# Mutating an antibody Fv against a PadR-domain protein

The target is a transcription regulator PadR N-terminal domain-containing protein: MTEQMQVQLKKGALEMCVLALLARGESYAYEIASALSSGVGMGEGTIYPLMRRMQDDKLVETRLAESNSGPPRKYYRLTAAGRSAFAAQKREWRAFTTAVDTLLGER

Starting Fv (each chain numbered sequentially, with heavy-chain residues prefixed H:, light-chain residues L: and target residues unprefixed): VH: QVQLVQSGAEVKKPGASVKVSCKAFGYNFLDYALHWVRQAPGQGLEWVGWIELHDGTTNYAQKFQGRVTMTRDTSISTAYMELSRLRSDDTAVYYCARLISIAAQEYIWGQGTMVTVSS VL: DIQMTQSPSSVSASVGDRVTIACRASESIVLFLNWYQQRPGKAPQLLIYAISKLLSGVPSRFSGSGSGTDFTLTINSLQPEDFATYYCQQDDIESWTFGGGTKLEIK

Structure prediction before any mutation:
């Protein structure tokens, strides 16, 4: 099925995508999930467990922010380790995609 | 309050260099990349490059490679853009800009620095 | 490098009109296509991020849409304060690219 194949291809880069979003600025979890859902088509069920794991790995940190219009919201930002991981993952991704493009005949 | 404040206007002769500063207030200076954008009179916006403030890594638009140097001084929360071998078509307002929070929707630009290059 | 082509370069319209501004990219843009408003003598101000999300405080008469290479900014019921120049911008983490701008003039 074409949709399931797309999901498998996208999962390999999801952590890097979260790091990329948070490198732009801190964000609430629903904004991250919304951005990845719109941008790369990944559902919330995949993204929130990933965010939890990244926090456990100390790549991101959180704080609760009060909201006048609803329950408190979890606010994510990169740690120093998260910034280092992003730089390394970006380098590795570029090397990998260059190699794949060469093998596919696209360069 | 989050704010970027730039140095004042400069008048330069062709062949000289200019160094524009951008000082940050009200947030952690090191968290995000800072971009430089210029706008010639009556023209559109042109991206010059960025600097990662935490480690000093830079990336410059190809047009400016070899003429632009971006640096920062973390002790005074200030970023710099230096453009050398100035030409008359470098006359522009130069802006620093950064995204500091998507969730809080805090996208900030400095007020701009006019650089005039004339004989 | 992505090229961004904006049209029209200028448009004249009356208060109350609906105005549509187009932006075409030379390559697909997945997520971060932004729209800025710039009043004479002022720095650009972000209106819309992530294709269609309005920045807080931006009037609801502004909307963004599009996907792939084709994007639009729409202003419903034009107001006198909307007289400005509008830029689309691709925010690639490696670089920024701006469209050429659209000057909105009020008849």
């Amino acid at each position: 099925m074409t949709e399931q194949m797309q999901v498998q291809l996208k999962k390999g880069a999801l952590e890097m995508c979260v790091l990329a979003l948070l490198a732009r600025g801190e964000s609430y979890a629903y904004e991250i999930a919304s951005a990845l859902s719109s941008g790369v088509g990944m559902g919330e069920g995949t993204i929130y467990p990933l965010m939890r794991r990244m926090q456990d790995d100390k790549l991101v940190e959180t704080r609760l922010a009060e909201s006048n219009s609803g329950p408190p919201r979890k606010y994510y930002r990169l740690t120093a380790a998260g910034r280092s991981a992003f730089a390394a993952q970006k380098r590795e991704w570029r090397a990998f995609t260059t190699a794949v493009d060469t093998l596919l005949g696209e360069r | 309050q989050v704010q970027l404040v730039q140095s004042g206007a400069e008048v330069k002769k062709p062949g000289a260099s200019v160094k524009v500063s951008c000082k940050a207030f009200g947030y952690n200076f090191l968290d995000y990349a800072l971009h430089w954008v210029r706008q010639a009179p009556g023209q559109g916006l042109e991206w010059v490059g960025w600097i990662e403030l935490h480690d000093g890594t830079t990336n410059y638009a190809q047009k400016f490679q070899g003429r632009v140097t971006m640096t920062r001084d973390t002790s005074i929360s200030t970023a710099y853009m230096e453009l050398s071998r100035l030409r008359s078509d470098d006359t522009a307002v130069y802006y620093c800009a950064r995204l500091i929070s998507i969730a809080a929707q805090e996208y900030i630009w400095g007020q701009g620095t006019m650089v005039t290059v004339s004989s | 490098d992505i090229q961004m082509t904006q049209s029209p370069s200028s448009v004249s319209a009356s208060v109350g009109d609906r105005v549509t501004i187009a932006c075409r990219a030379s390559e697909s843009i997945v997520l971060f296509l932004n729209w800025y408003q710039q009043r004479p003598g002022k720095a650009p101000q972000l209106l819309i991020y992530a294709i269609s999300k309005l920045l807080s405080g931006v009037p609801s008469r502004f909307s963004g849409s599009g996907s792939g290479t084709d994007f639009t900014l729409t202003i419903n019921s034009l107001q006198p304060e909307d007289f400005a120049t509008y830029y689309c911008q691709q925010d690639d983490i490696e670089s920024w690219t701006f469209g050429g701008g659209t000057k909105l003039e009020i008849k």

All structures and changes in binding described here are computed predictions, not measurements.

## Design 1: H:D31K and L:I93Y

H:Asp31 forms a salt bridge with Arg77 and a backbone hydrogen bond to Arg83, while L:Ile93 rests against Ala20, Arg24 and Phe86. With lysine and tyrosine in their places, the design scores below the starting sequence. No reliable pose emerges. Charge repulsion or crowding by the ring could be responsible.

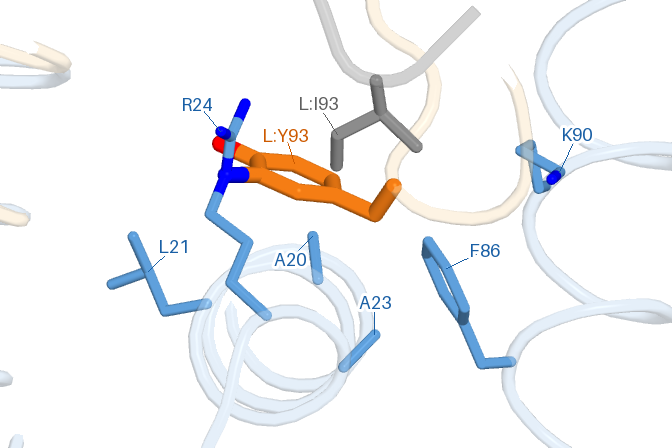
L:I93Y near Ala20, Arg24 and Phe86, with the old side chain gray, the new one orange and target residues blue. Throughout, dashed lines are the polar contacts of just the one model drawn; the text follows the consensus of the predictions, so the two can differ.

## Design 2: H:H54F and H:D55F

Two CDR-H2 residues become phenylalanine: H:His54, which grazes Arg83, and H:Asp55, which has no lasting contact. Predicted binding is essentially unchanged, and the pair is not kept. H:Phe54 lies against Ala80 and Arg83, and H:Phe55 against Arg83 and Ser84. However, the pose shifts and CDR-H1 exchanges some contacts for others, which may offset the added packing.

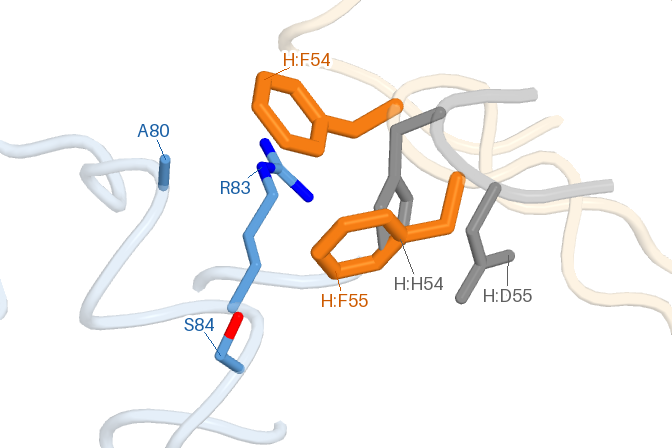
H:H54F and H:D55F beside Ala80, Arg83 and Ser84.

## Design 3: H:L99Q

H:Leu99, in CDR-H3, lies against Arg24. Its mutation to glutamine is computed to be highly favorable, and this design becomes the parent sequence. Glutamine keeps the Arg24 contact, while H:Ser101 gains Gly25 and H:Ile102 gains Glu31 and Ile32. H:Tyr32 loses its contacts with Arg24 and Glu26. A neutral amide probably suits the charged arginine better than a branched hydrocarbon does, and may let the loop settle closer.

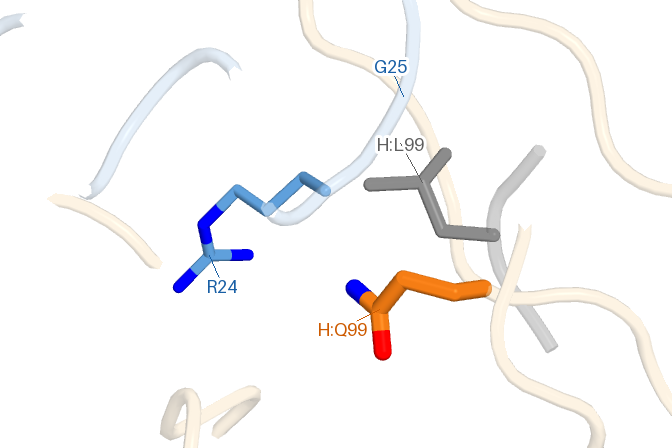
H:L99Q with Arg24 and Gly25.

## Design 4: L:F32W and L:D92Y

L:Phe32, which contacts Leu21 and Arg24, grows to tryptophan, and L:Asp92, at the fringe of Arg24, becomes tyrosine. Predicted binding is much weaker. Tryptophan keeps both partners and the L:Tyr92 backbone hydrogen-bonds to Arg24, but L:Ile93 loses Phe86. The added bulk may displace CDR-L3.

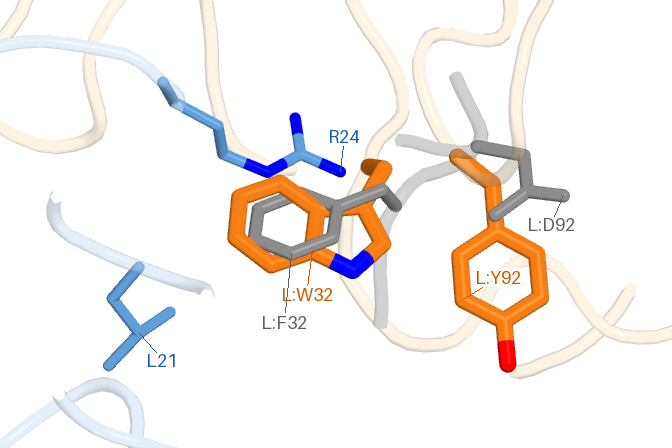
L:F32W and L:D92Y near Leu21 and Arg24.

## Design 5: H:D31N and H:I100L

Asparagine replaces H:Asp31, which pairs with Arg77 but sits near the like-charged Glu26, and leucine replaces H:Ile100, which only brushes Arg24. The design ranks level with the parent sequence, which is retained. H:Asn31 makes only glancing contact with Gly25 and Arg77, and H:Leu100 stays peripheral. Relief of repulsion may balance the lost salt bridge.

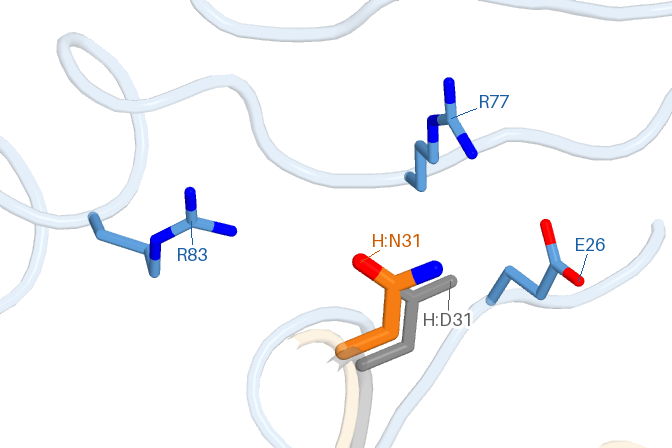
H:D31N among Glu26, Arg77 and Arg83.

## Design 6: H:L30D and L:F32I

H:Leu30, which hardly reaches Arg83, becomes aspartate, and the L:Phe32 ring against Leu21 and Arg24 gives way to isoleucine. The pair is predicted to be severely damaging, and the complex cannot be modelled with confidence. Losing a flat face against arginine is a plausible cause, although the new charge may contribute.

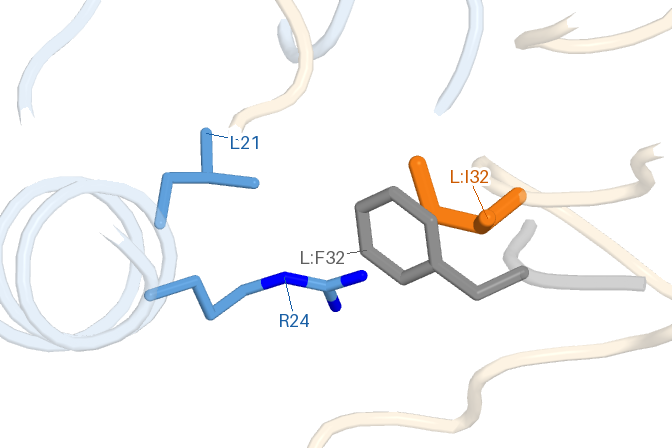
L:F32I beside Leu21 and Arg24.

## Design 7: H:Q99H and L:E94A

Histidine replaces H:Gln99 against Arg24, and alanine replaces L:Glu94, which forms salt bridges with Lys90 and Arg94. This design ranks far lower. Histidine still meets Arg24, but both bridges disappear, along with the L:Asp91 backbone bond to Arg24 and the L:Ile93 contact with Phe86. CDR-L3 appears to loosen, though either mutation could contribute.

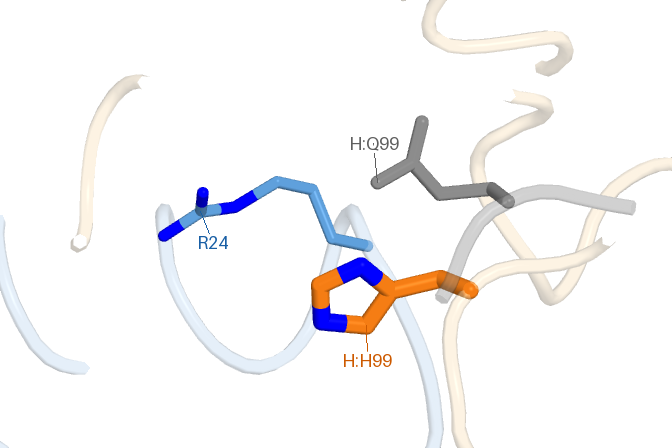
H:Q99H next to Arg24.

## Design 8: H:H54F and H:D55F

The phenylalanine pair returns, now alongside H:Gln99. In this background H:His54 leans on Arg83, and H:Asp55 still has no stable partner. The design scores above the parent sequence and replaces it.

The rings again cover Ala80, Arg83 and Ser84, probably burying helix surface and the aliphatic stem of the arginine. H:Asp31 gains a salt bridge with Arg83 and H:Gln105 a hydrogen bond to Tyr75, while H:Ser101 loses its bond to the Glu26 backbone. The contrast with Design 2 shows that the value of a mutation can depend on a residue in another loop.

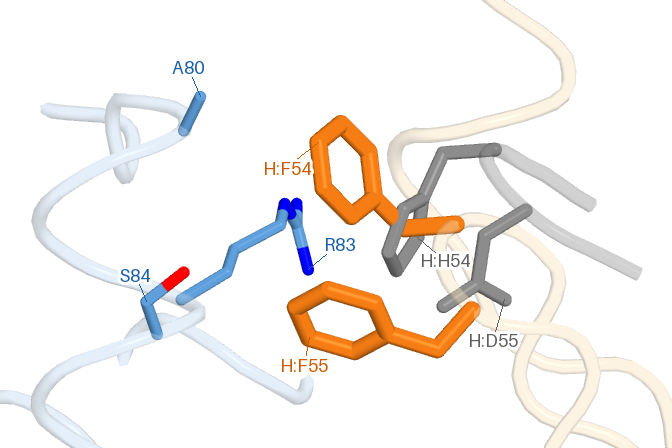
H:H54F and H:D55F with Ala80, Arg83 and Ser84.

## Design 9: H:Q105V

H:Gln105, hydrogen-bonded to Tyr75, becomes valine. The mutation is predicted to be tolerated, without benefit, and is not carried forward. Valine only skims Tyr75, suggesting that the hydrogen bond contributes little.

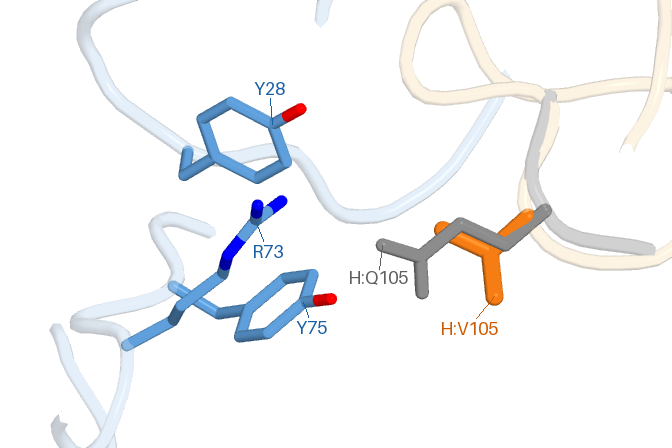
H:Q105V near Tyr28, Arg73 and Tyr75.

## Design 10: H:I102W and L:D92L

H:Ile102 nestles among Leu21, Ser27, Glu31 and Ile32, whereas L:Asp92 scarcely meets Arg24. Substituting tryptophan and leucine, respectively, is computed to be strongly unfavorable. Tryptophan keeps Glu31 and reaches Ala35 but leaves the other partners, while L:Leu92 remains marginal. The indole is probably too large for the space that isoleucine fills.

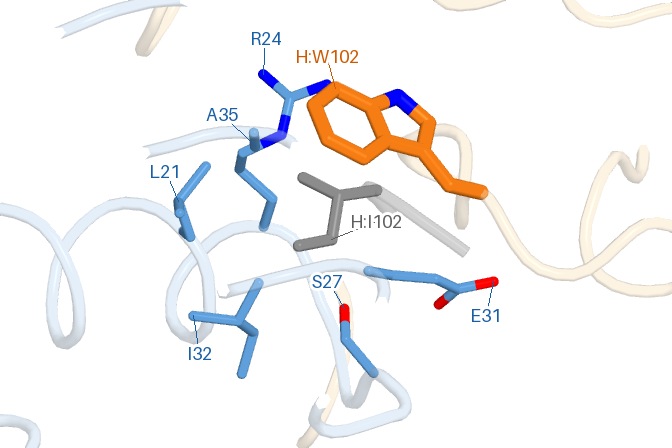
H:I102W among Leu21, Ser27, Glu31, Ile32 and Ala35.

## Design 11: H:F55D and H:Q105P

H:Phe55, lying on Arg83 and Ser84, reverts to aspartate, and proline replaces H:Gln105, the partner of Tyr75. Predicted binding is weaker. Neither new residue holds a target contact. Because valine is tolerated at H:105, the lost ring is the likelier cause, but proline could also strain the loop.

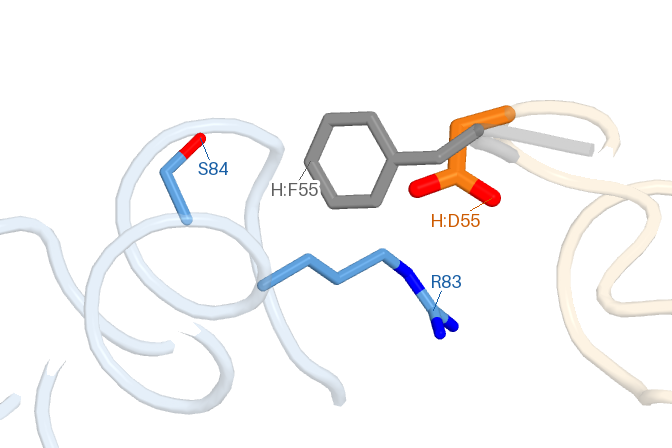
H:F55D beside Arg83 and Ser84.

## Design 12: H:S101L and H:I102N

Leucine replaces H:Ser101, which sits against Gly25, and asparagine replaces H:Ile102 among Leu21, Ser27, Glu31 and Ile32. The result scores far below the parent sequence. Without a trustworthy pose, the reason is conjecture: one mutation adds bulk near the target backbone, and the other puts an amide in a partly hydrophobic site.

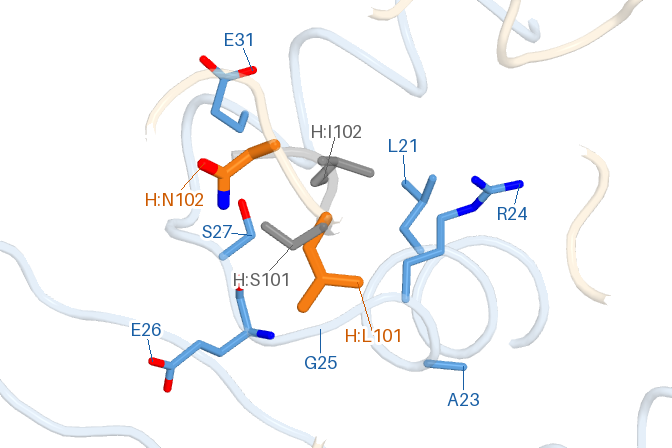
H:S101L and H:I102N laid onto the pose of the parent sequence, near Leu21, Gly25, Ser27 and Glu31.

## Design 13: H:S101W

Here H:Ser101, against Gly25, changes alone to tryptophan. Predicted binding weakens greatly. The ring lies on Tyr75 instead, and the lost contacts include H:Ala103 with Ser27 and H:Gln105 with Tyr75. Close approach to the glycine seems to require a small side chain.

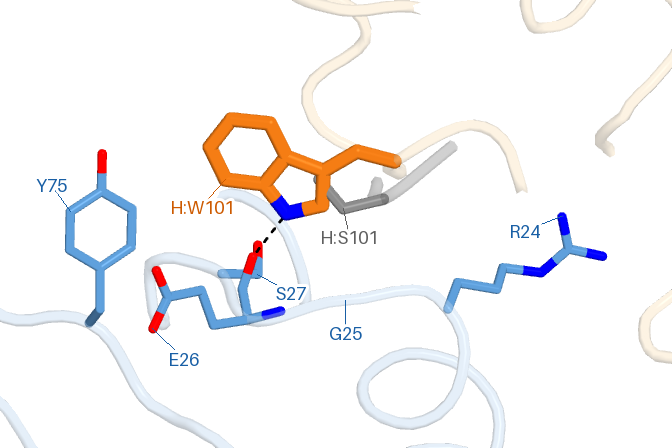
H:S101W with Gly25, Ser27 and Tyr75.

## Design 14: H:Q99E

H:Gln99, in contact with Arg24, becomes glutamate, which has nearly the same shape but a negative charge. The mutation is predicted to be very damaging, and no dependable pose is available to explain it. Arg24 already pairs with L:Asp91, so a second carboxylate might pay the cost of shedding water for little return.

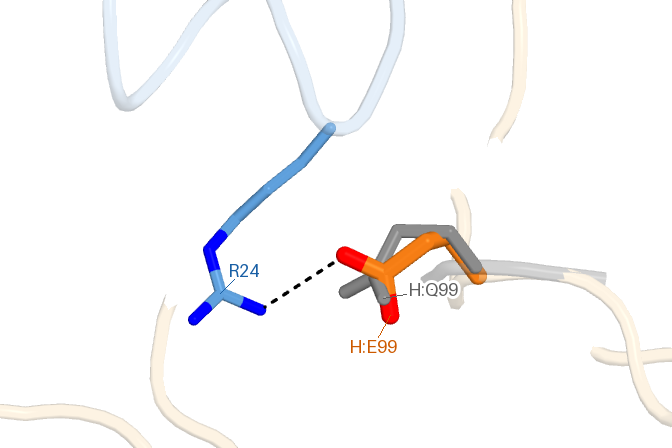
H:Q99E beside Arg24.

## Design 15: H:Y32H and H:F54D

H:Tyr32, resting on Gly25, becomes histidine, and H:Phe54, covering Ala80 and Arg83, becomes aspartate. The design ranks much lower. Histidine keeps Gly25 and hydrogen-bonds to the Arg24 backbone. H:Asp54 forms a salt bridge with Arg83 but leaves Ala80, and H:Asp31 loses its bonds to Arg83. The new bridge may merely replace an existing one while aromatic packing is sacrificed.

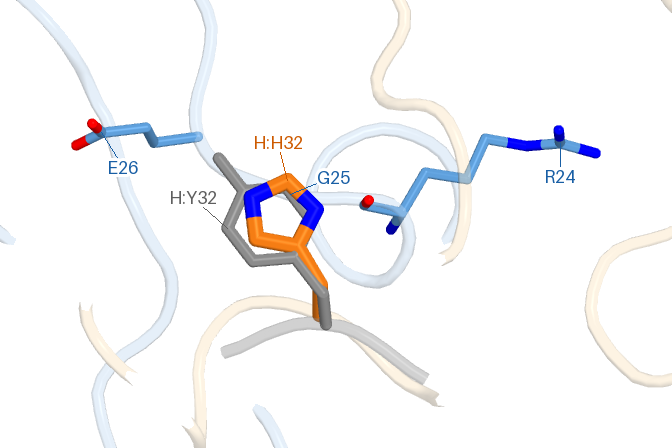
H:Y32H near Arg24, Gly25 and Glu26.

## Design 16: H:Q105A and L:V30I

Alanine replaces H:Gln105, bonded to Tyr75, and isoleucine replaces L:Val30 against Gly39. The pair is computed to be neutral, so the parent sequence stands. Isoleucine preserves the Gly39 contact and alanine has no persistent partner, again suggesting that the Tyr75 bond is dispensable.

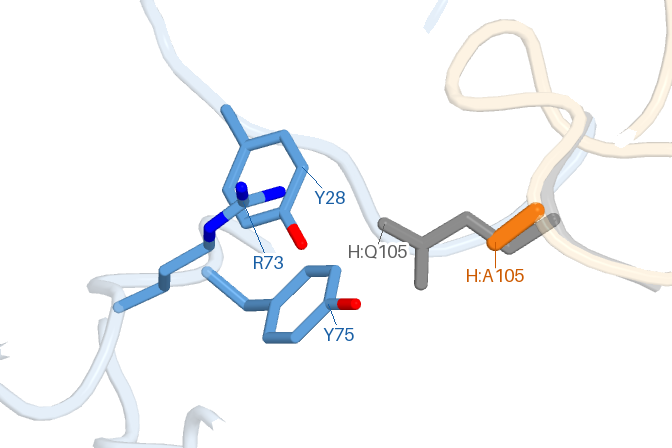
H:Q105A near Tyr28, Arg73 and Tyr75.

## Design 17: H:I100D and L:F32Y

H:Ile100, at the edge of Arg24, becomes aspartate, and L:Phe32, against Leu21 and Arg24, becomes tyrosine. This combination scores far below the parent sequence. The H:Asp100 backbone hydrogen-bonds to Arg24, but tyrosine leaves Leu21 and only grazes Arg24 and Ala35. The hydroxyl may fit poorly beside Leu21, and another acid near Arg24 may also be costly.

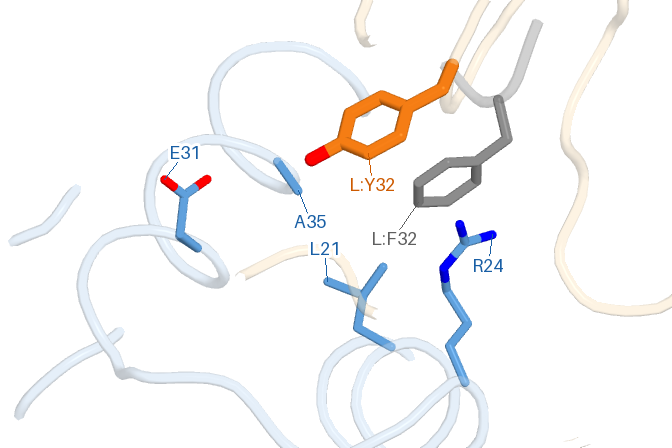
L:F32Y among Leu21, Arg24, Glu31 and Ala35.

## H:L99Q, H:H54F and H:D55F together

The best sequence is Design 8, which ranks far higher than the start and has a confidently predicted interface: VH: QVQLVQSGAEVKKPGASVKVSCKAFGYNFLDYALHWVRQAPGQGLEWVGWIELFFGTTNYAQKFQGRVTMTRDTSISTAYMELSRLRSDDTAVYYCARQISIAAQEYIWGQGTMVTVSS VL: DIQMTQSPSSVSASVGDRVTIACRASESIVLFLNWYQQRPGKAPQLLIYAISKLLSGVPSRFSGSGSGTDFTLTINSLQPEDFATYYCQQDDIESWTFGGGTKLEIK

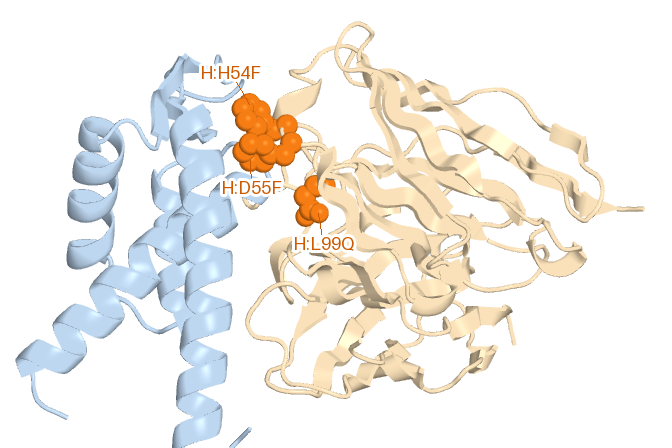
The whole complex, with the target pale blue, the Fv pale orange and the side chains of H:L99Q, H:H54F and H:D55F as orange spheres.

The predictions favor a binder that surrounds Arg24 with a neutral amide at H:99, phenylalanine at L:32 and aspartate at L:91, although the last is supported by its contacts alone. In CDR-H3 they favor a small residue at H:101 against Gly25 and a branched hydrophobic one at H:102 against Leu21 and Ile32. With H:Gln99 present, phenylalanines at H:54 and H:55 strengthen predicted binding around Arg83. Acids at H:31 and L:94 pair with basic target residues, while H:105 accepts valine or alanine.

The clearest things to avoid, each shown by a single mutation, are glutamate at H:99 and tryptophan at H:101. Replacing L:Phe32, H:Ile102, L:Glu94 or either CDR-H2 phenylalanine is also disfavored, as is lysine at H:31, although that evidence comes only from paired mutations.